# Minibinder variants against a DUF1569 domain-containing protein from Cyclobacteriaceae

Target sequence: MLQKAFADGLIERAERLEAGLVPRWGTMTPAEMLRHCTVTNEQILTWEGTLRPATLWQRVVKWYSLYLLPRFPRHVKGPKRYDMKGQVADGQFETEKSRLISQLRKFPHLRKPLYSPHPFFGPLTTREWGWVVYRHLDHHFRQFGV

Starting binder sequence: GVTKRDLVAEMRDLQDQVYELQEQGYEEALESDPAAVLNLAIKVPALVFGDDEALAKYSLEELKKIRAELKALVEKIAASEPQ

Predicted structure:
């Protein structure tokens, strides 16, 4: 699970975001990055369905990505359904920022395990989801210098 | 001639096909050759993620071999029956 100390640190970084920041890589605006993050987090928090066992490919990629690498590489492309480019007006920045902060406050206090499968890693433990959520936000916050 | 980055771009497309075939129910075929899957799943994501240190460790000929092995795996899976 994402622990409170780590969630609080991410909230402090989120509060330093400004709508006018230019990304250090990629082409997303801060509002688009925030929506990308809030949509992926909401999917994790609300997923319902039947889990399938991880394939060998997924198990090896998980071991490599989560247990050997300290952070996600800059050039990893996620699923297209989470690409928010061109879909978020700058006026939505504060709404999406508040939404992200609300989600981050929920993660340490979840009363049930997270069951959402990861597309590249397959099923994850709740502890592993904590690592994935942290690394994902750390990646995008570094993208904007926070 | 073919560059290392051309080969990595092709490997990215082939990796995407592995994930597509998994979603379509071909996972039993993926597990039928575990030695091939293990070798490629260790090497291909690191190359596709753009890790320059990993890319520099392989010669052009080694990358051609990895790409060919990945292509053969994808073709073998695609020729099987989905579950």
């Amino acid at each position: 699970m994402l622990q409170k100390a780590f969630a609080d640190g991410l909230i402090e970084r989120a509060e330093r975001l400004e709508a006018g920041l230019v990304p250090r890589w990629g082409t997303m605006t801060p509002a688009e990055m925030l929506r990308h993050c809030t949509v992926t987090n909401e999917q994790i928090l609300t997923w319902e369905g039947t889990l399938r066992p991880a394939t060998l490919w997924q198990r090896v990629v998980k071991w490599y990505s989560l247990y050997l690498l300290p952070r996600f590489p800059r050039h990893v492309k996620g699923p297209k359904r989470y690409d928010m480019k061109g879909q978020v007006a700058d006026g939505q920045f504060e709404t999406e920022k508040s939404r992200l902060i609300s989600q981050l406050r929920k993660f340490p206090h979840l009363r049930k395990p997270l069951y959402s499968p990861h597309p590249f890693f397959g099923p994850l433990t709740t502890r592993e989801w904590g690592w994935v959520v942290y690394r994902h936000l750390d990646h995008h916050f570094r993208q904007f210098g926070v | 001639g073919v560059t290392k980055r051309d080969l990595v771009a092709e490997m990215r497309d082939l990796q995407d096909q592995v994930y597509e075939l998994q979603e379509q129910g071909y996972e039993e075929a993926l597990e039928s050759d575990p030695a091939a899957v293990l070798n490629l799943a260790i090497k291909v994501p690191a190359l596709v993620f753009g890790d320059d240190e990993a890319l520099a460790k392989y010669s052009l000929e080694e990358l051609k071999k990895i790409r060919a092995e990945l292509k053969a795996l994808v073709e073998k899976i695609a020729a099987s029956e989905p579950q």

All structures and effects on binding described here were computed predictions, and none was measured.

## Binder helix 3 and neighbouring positions

Predicted affinity for the L38F/L40Y variant went down relative to the starting binder, the initial working design. Both leucines lay in binder helix 3, where L40 rested against target W57 and L38 grazed target L56 and V60. The variant could not be placed reliably on the target. Aromatic rings may have been too bulky here, although the two mutations could not be judged separately.

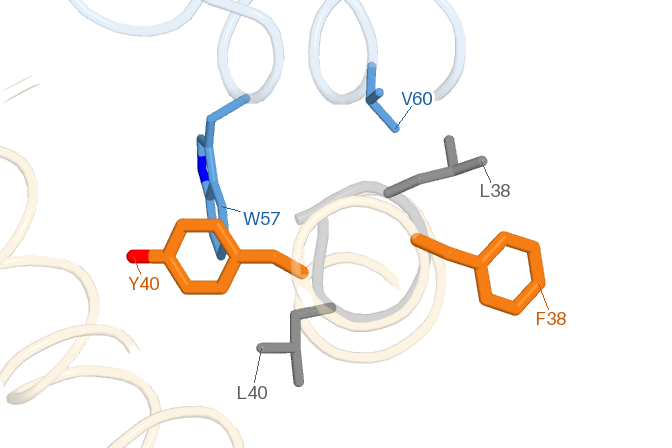
L38F/L40Y laid onto the earlier design's pose near target W57 and V60, with old side chains in gray, new ones in orange and target residues in blue. Only one of the repeated predictions is pictured each time, with dashes for its possible hydrogen bonds; the text counts only contacts that most of the models share.

When F49I was put into the binder, modelled affinity held about level. The phenylalanine in helix 3 had lain against target P73 and V76, whereas isoleucine met target Y64 and L69. Binder A41 and A46 lost their contacts, while L30 gained one with target T55 and E31 reached target L56 and R59. These gains and losses may have cancelled, and F49 was retained.

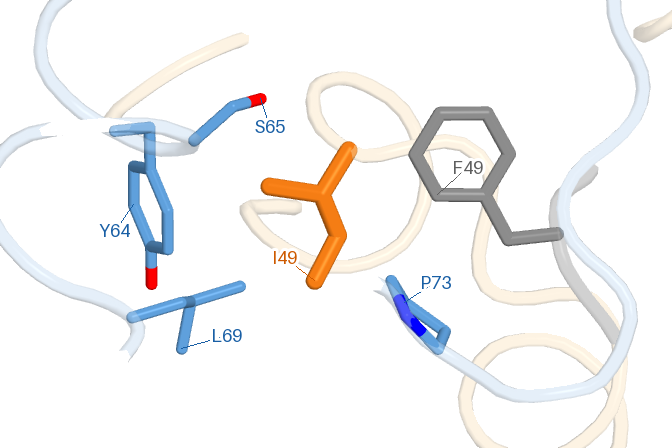
F49I with target Y64, S65, L69 and P73, the old binder laid onto the new pose.

The L38E/P45R/D51E variant was expected to lose affinity and was set aside. Binder L38 had lightly touched target L56 and V60, P45 had brushed target V61, and the loop residue D51 had no stable partner. No dependable binding mode emerged. Two of the mutations put charges beside nonpolar target side chains, where shedding water would plausibly be costly.

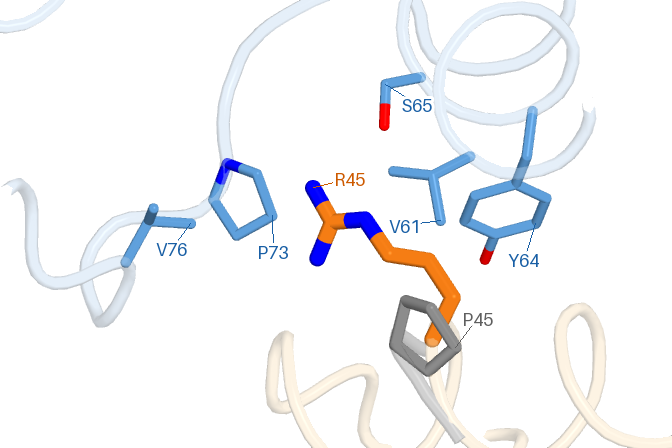
P45R laid onto the earlier design's pose, with target V61, Y64, S65, P73 and V76.

Variant E23D/A41I/A46L was classed as affinity-lowering in the prediction. Binder E23, in helix 1, had no lasting contact, but the two helix 3 alanines did: A41 with target W57 and V60, and A46 with target Y64. The variant's position on the target was uncertain. An alanine in contact implies a close approach, so larger replacements may have held the surfaces apart.

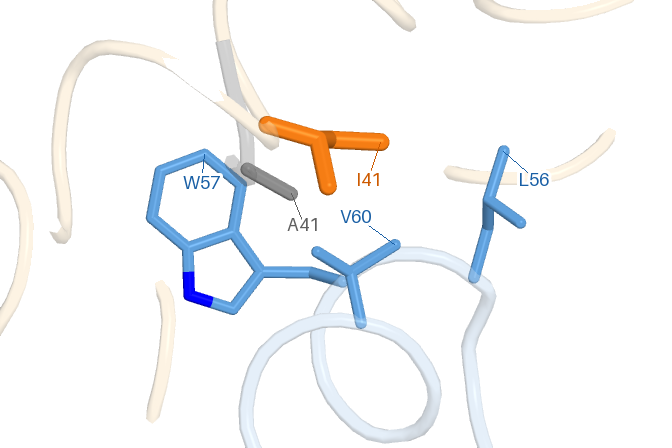
A41I with target L56, W57 and V60.

L30A/P34G rendered the binder less potent in the model, and the working design remained the starting sequence. L30 in helix 2 had no consistent target contact, and P34 in helix 3 only skimmed target L56. Those sparse contacts did not explain the loss of a well-defined complex. Removing a leucine and exchanging rigid proline for flexible glycine might have loosened the binder itself.

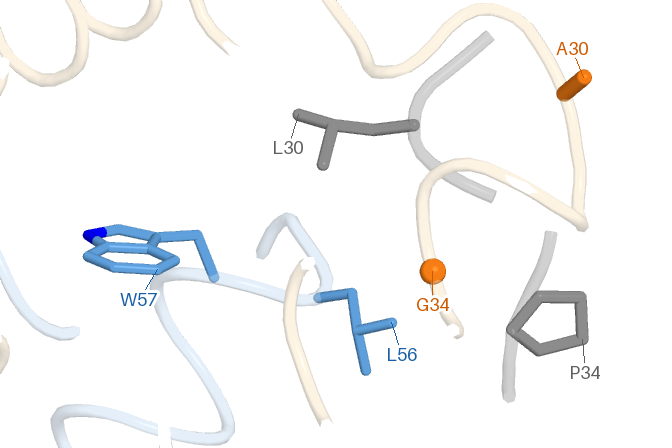
L30A/P34G with target L56 and W57.

## Binder helix 1 near the target's H75 loop

After R12N, predicted binding tentatively improved, and this variant became the working design. The arginine in helix 1 had only brushed target H75, and the asparagine had no regular partner. Elsewhere, binder L30 settled against target T55, and E31 touched target L56 and formed a salt bridge with target R59. The same contacts had appeared with F49I without a net gain, so they were an incomplete explanation. Removing a positive charge near a loop containing target K77, K80 and R81 may have helped.

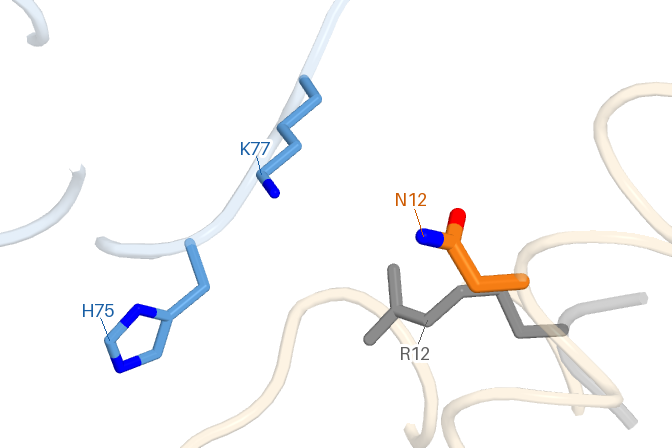
R12N with target H75 and K77.

## Around the target helix and its flanking loops

Predicted affinity for the L40W variant fell sharply, and the mutation was discarded. Leucine had sat against target W57, whereas the tryptophan variant had no trustworthy placement. Because this mutation came alone, it showed that position 40 was sensitive in its own right. A large, rigid indole probably could not fit the space that leucine occupied.

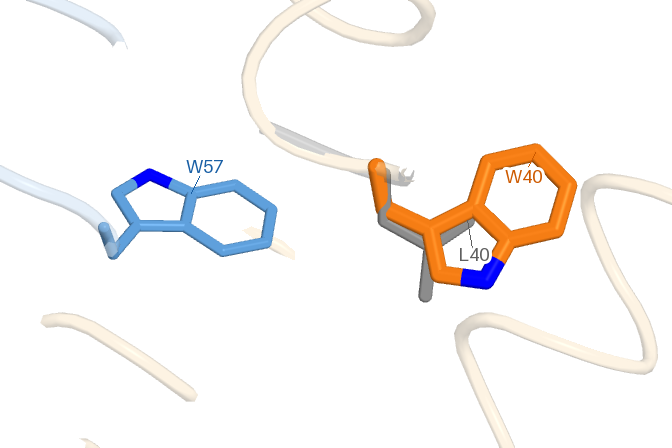
L40W laid onto the earlier design's pose beside target W57.

With G25Y/F49H in the binder, computed affinity dropped steeply. The loop residue G25 had been marginally in contact with target R52, and F49 had covered target P73 and V76. The complex was no longer well defined. Histidine is more polar than either phenylalanine or the tolerated isoleucine and may have suited that nonpolar patch poorly. Replacing glycine could also have strained the binder loop.

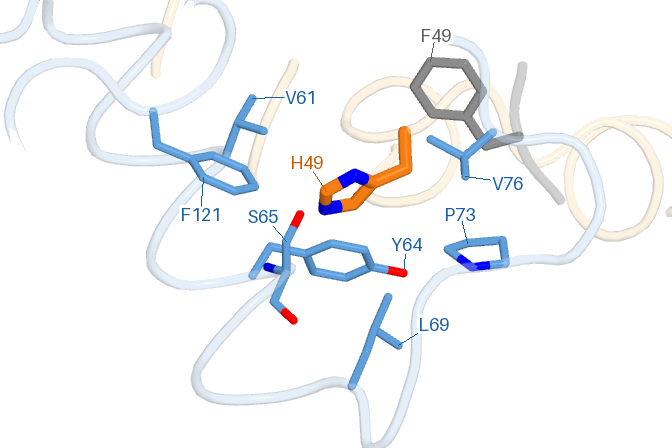
F49H laid onto the earlier design's pose, with target V61, Y64, S65, L69, P73, V76 and F121.

The L30I/E31F variant was predicted to lose much of the working design's affinity. In helix 2, L30 had touched target T55, while E31 had lain against target L56, hydrogen-bonded to its backbone and paired with target R59. No convincing arrangement was found for the variant. Phenylalanine could supply neither polar interaction, and β-branched isoleucine is less favorable in a helix than leucine, so either mutation may have contributed.

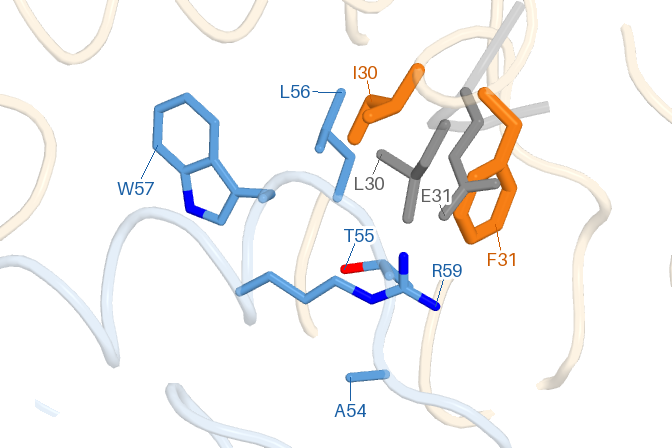
L30I/E31F with target A54, T55, L56, W57 and R59.

Variant E31L/L70I was modelled as strongly affinity-lowering and likewise lacked a reliable placement. Leucine removed the carboxylate that had engaged target R59 and the L56 backbone, while L70I reshaped a helix 5 contact with target W57. Both nonpolar replacements of binder E31 thus accompanied large losses, though neither was tested alone. The working design still carried only R12N.

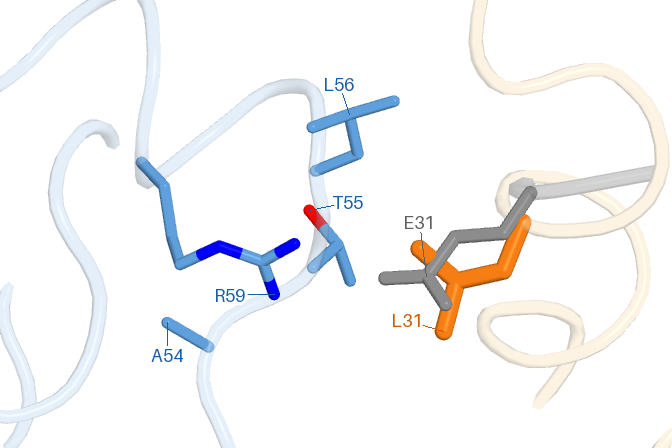
E31L laid onto the earlier design's pose, with target A54, T55, L56 and R59.

## Binder helices 1 and 3 near target W57 and F120

Y19A/E27T/P45A made the binder more potent in the prediction, and all three mutations were carried forward. In helix 1, Y19 had contacted target W57 and F120, whereas alanine lay against target P119 and F120. At binder position 27, threonine kept the contact with target T55 but gave up glutamate's salt bridge to target R52. In helix 3, A45 sat against target V61 and Y64, where proline had only grazed V61.

Binder N12 now touched target K77 and hydrogen-bonded to its backbone, and D13 formed a salt bridge with the same lysine. Binder E31 lost its contacts with target L56 and R59, which were evidently dispensable in this setting. A smaller residue at 19 and a more regular helix at 45 may have allowed closer seating, but no single mutation could be credited.

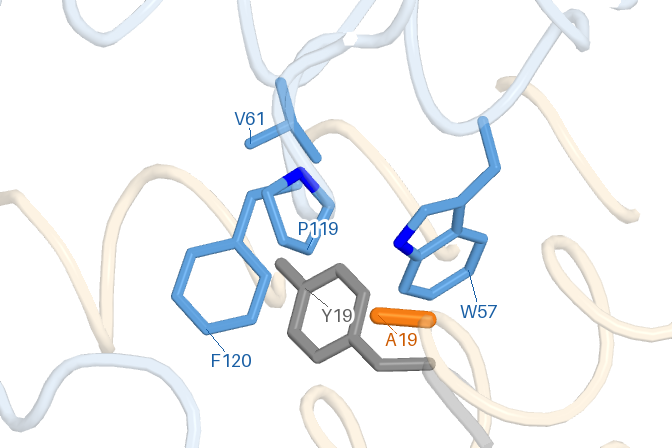
Y19A with target W57, V61, P119 and F120.

Following G25R/L40I, expected binding was tentatively much reduced, and neither mutation was kept. G25 had lain at the fringe of target R52 and L40 against target W57, but the variant had no clear binding mode. Arginine could have repelled target R52 or, like tyrosine, restricted the glycine loop. With isoleucine joining tyrosine and tryptophan among the unfavorable variants at position 40, leucine's particular shape may have mattered, although G25R confounded this comparison.

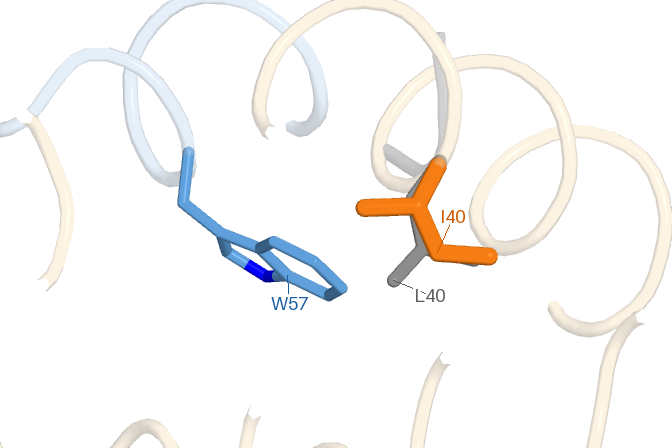
L40I beside target W57.

Predicted affinity for the A19P variant declined severely. Alanine had fitted against target P119 and F120, and with proline the binder could not be positioned with any certainty. Proline lacks the amide hydrogen needed for helical hydrogen bonding, so it probably distorted helix 1 where it faced the target. A19 stayed in the working design.

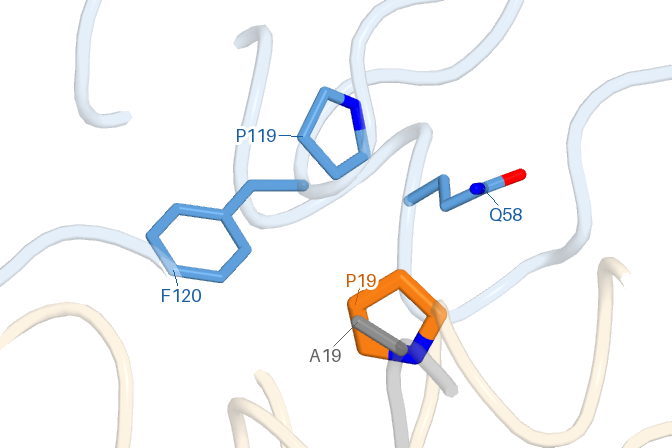
A19P with target Q58, P119 and F120.

When N12R/A19F was introduced, modelled affinity fell. The restored arginine only skimmed target H75, forfeiting asparagine's hydrogen bond to the target K77 backbone, and binder D13 lost its salt bridge to K77. F19 reached target W57, V61 and F120 but not P119. Binder Q15 gained a hydrogen bond to target W57 and F49 traded target S65 for Y64, while A45 lost target V61. The outcome agreed with the earlier preference for asparagine at 12, leaving the effect of phenylalanine unresolved.

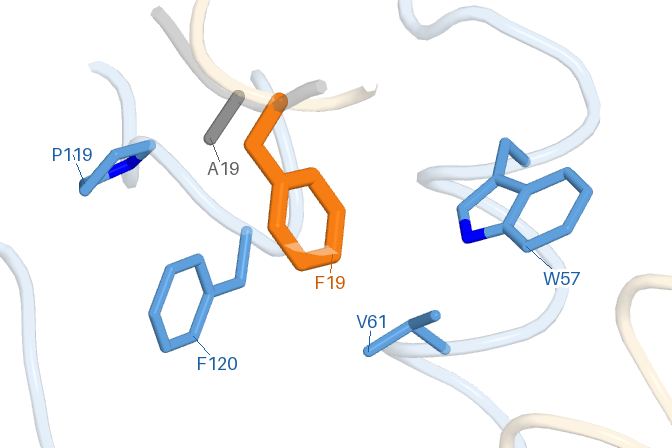
A19F with target W57, V61, P119 and F120.

The Q15M/I42L variant was predicted to gain affinity and became the working design. Q15 in helix 1 had made only glancing contact with target W57, V61 and F120, whereas methionine nestled against V61 and F120. In helix 3, L42 rested on target V60, where isoleucine had merely brushed V60 and Y64. Binder V37, L38 and F49 also gained contacts with target W57, V60 and F72, respectively. Fuller burial of nonpolar surface was a likely explanation, with each mutation's share unknown.

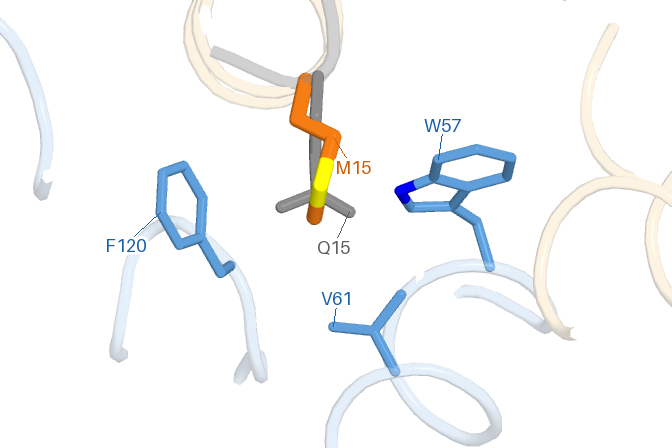
Q15M with target W57, V61 and F120.

## Binder position 37 and helix 5

Variant V37T was classed as roughly affinity-preserving in the prediction and was not adopted. Valine and threonine both contacted target L56 and W57 from helix 3. The two are similar in size and branching, suggesting that shape mattered more here than a wholly nonpolar side chain.

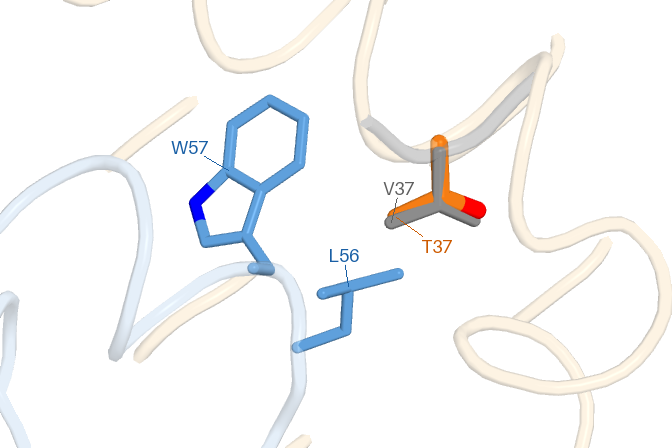
V37T with target L56 and W57.

R5E/V37T/L70A left the binder about equally potent in the model, so the working design stood. T37 again kept valine's contacts. In helix 1, E5 lost arginine's hydrogen bond and contact with target H75, and in helix 5, A70 no longer reached target W57. Binder D13 lost its salt bridge to target K77 and D16 its contact with target P79, while V8 gained target H75 and M15 gained target W57. Those new contacts may have compensated for the losses.

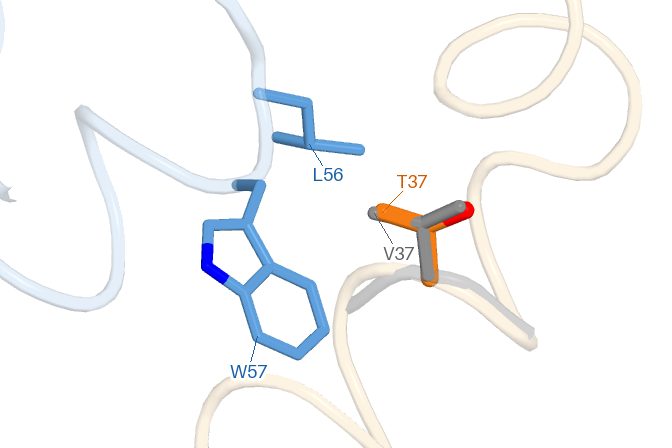
V37T, from the R5E/V37T/L70A variant, with target L56 and W57.

After V37T/L60D, predicted binding was tentatively about unchanged, and this pair was not taken forward. T37 remained against target L56 and W57. Binder position 60, in helix 5, had no persistent target contact as either leucine or aspartate, which probably explained its tolerance of a charge.

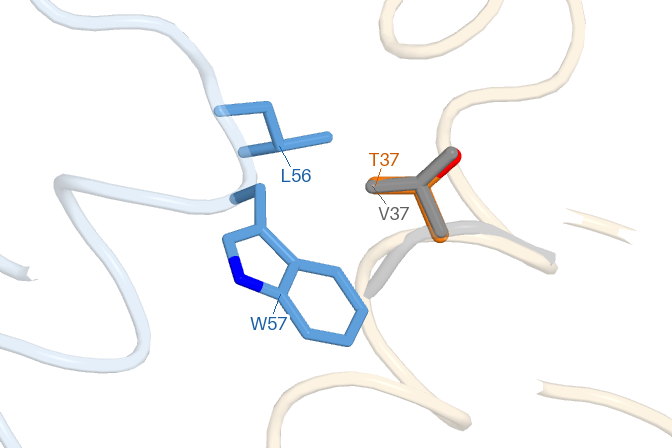
V37T, from the V37T/L60D variant, with target L56 and W57.

## The interface as a whole

The best design overall carried R12N/Q15M/Y19A/E27T/I42L/P45A. Its predicted binding was far better than that of the starting binder, and its interface was modelled with confidence.

Final binder sequence: GVTKRDLVAEMNDLMDQVAELQEQGYTEALESDPAAVLNLALKVAALVFGDDEALAKYSLEELKKIRAELKALVEKIAASEPQ

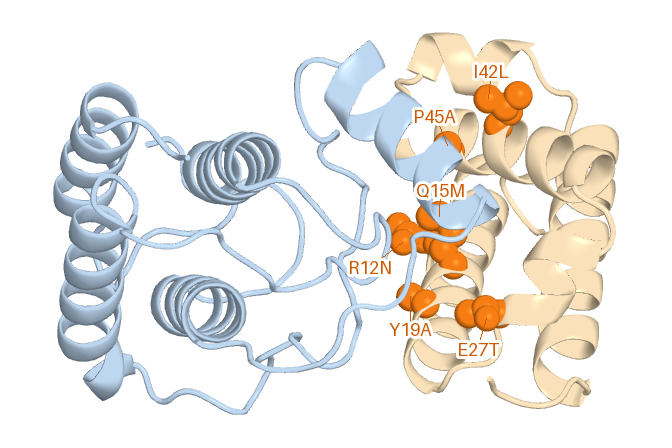
The whole final complex, with the target in pale blue, the binder in pale orange and side chains that differ from the start as orange spheres.

The predictions favored a closely fitted, largely nonpolar surface around target W57, formed by binder V18, L30, V37, L40, A41, V44, L70 and L73. Leucine was preferred at 40, whereas threonine served at 37 and L70 could be shortened in one combination. Binder L38 and L42 covered target V60, and M15 covered target V61 and F120. Alanines at 19, 41, 45 and 46 were compatible with a close approach. Position 49 appeared to need a hydrophobic side chain, with phenylalanine spanning target V61, S65, F72, V76 and F121.

Along the target's basic loop, the models favored neutral polar or acidic partners. Binder N12 and D16 hydrogen-bonded to the backbone of target K77 and K80, respectively, D13 paired with both lysines, and E23 paired with target R81. Binder Q22 added a hydrogen bond to target T55.

The clearest things to avoid, each isolated by a single mutation, were tryptophan at binder position 40, proline at 19 and arginine at 12. With less certainty, the predictions also disfavored charges at 38 and 45, bulkier residues at 41 and 46, histidine at 49, nonpolar residues at 31 and replacement of the loop glycine at 25.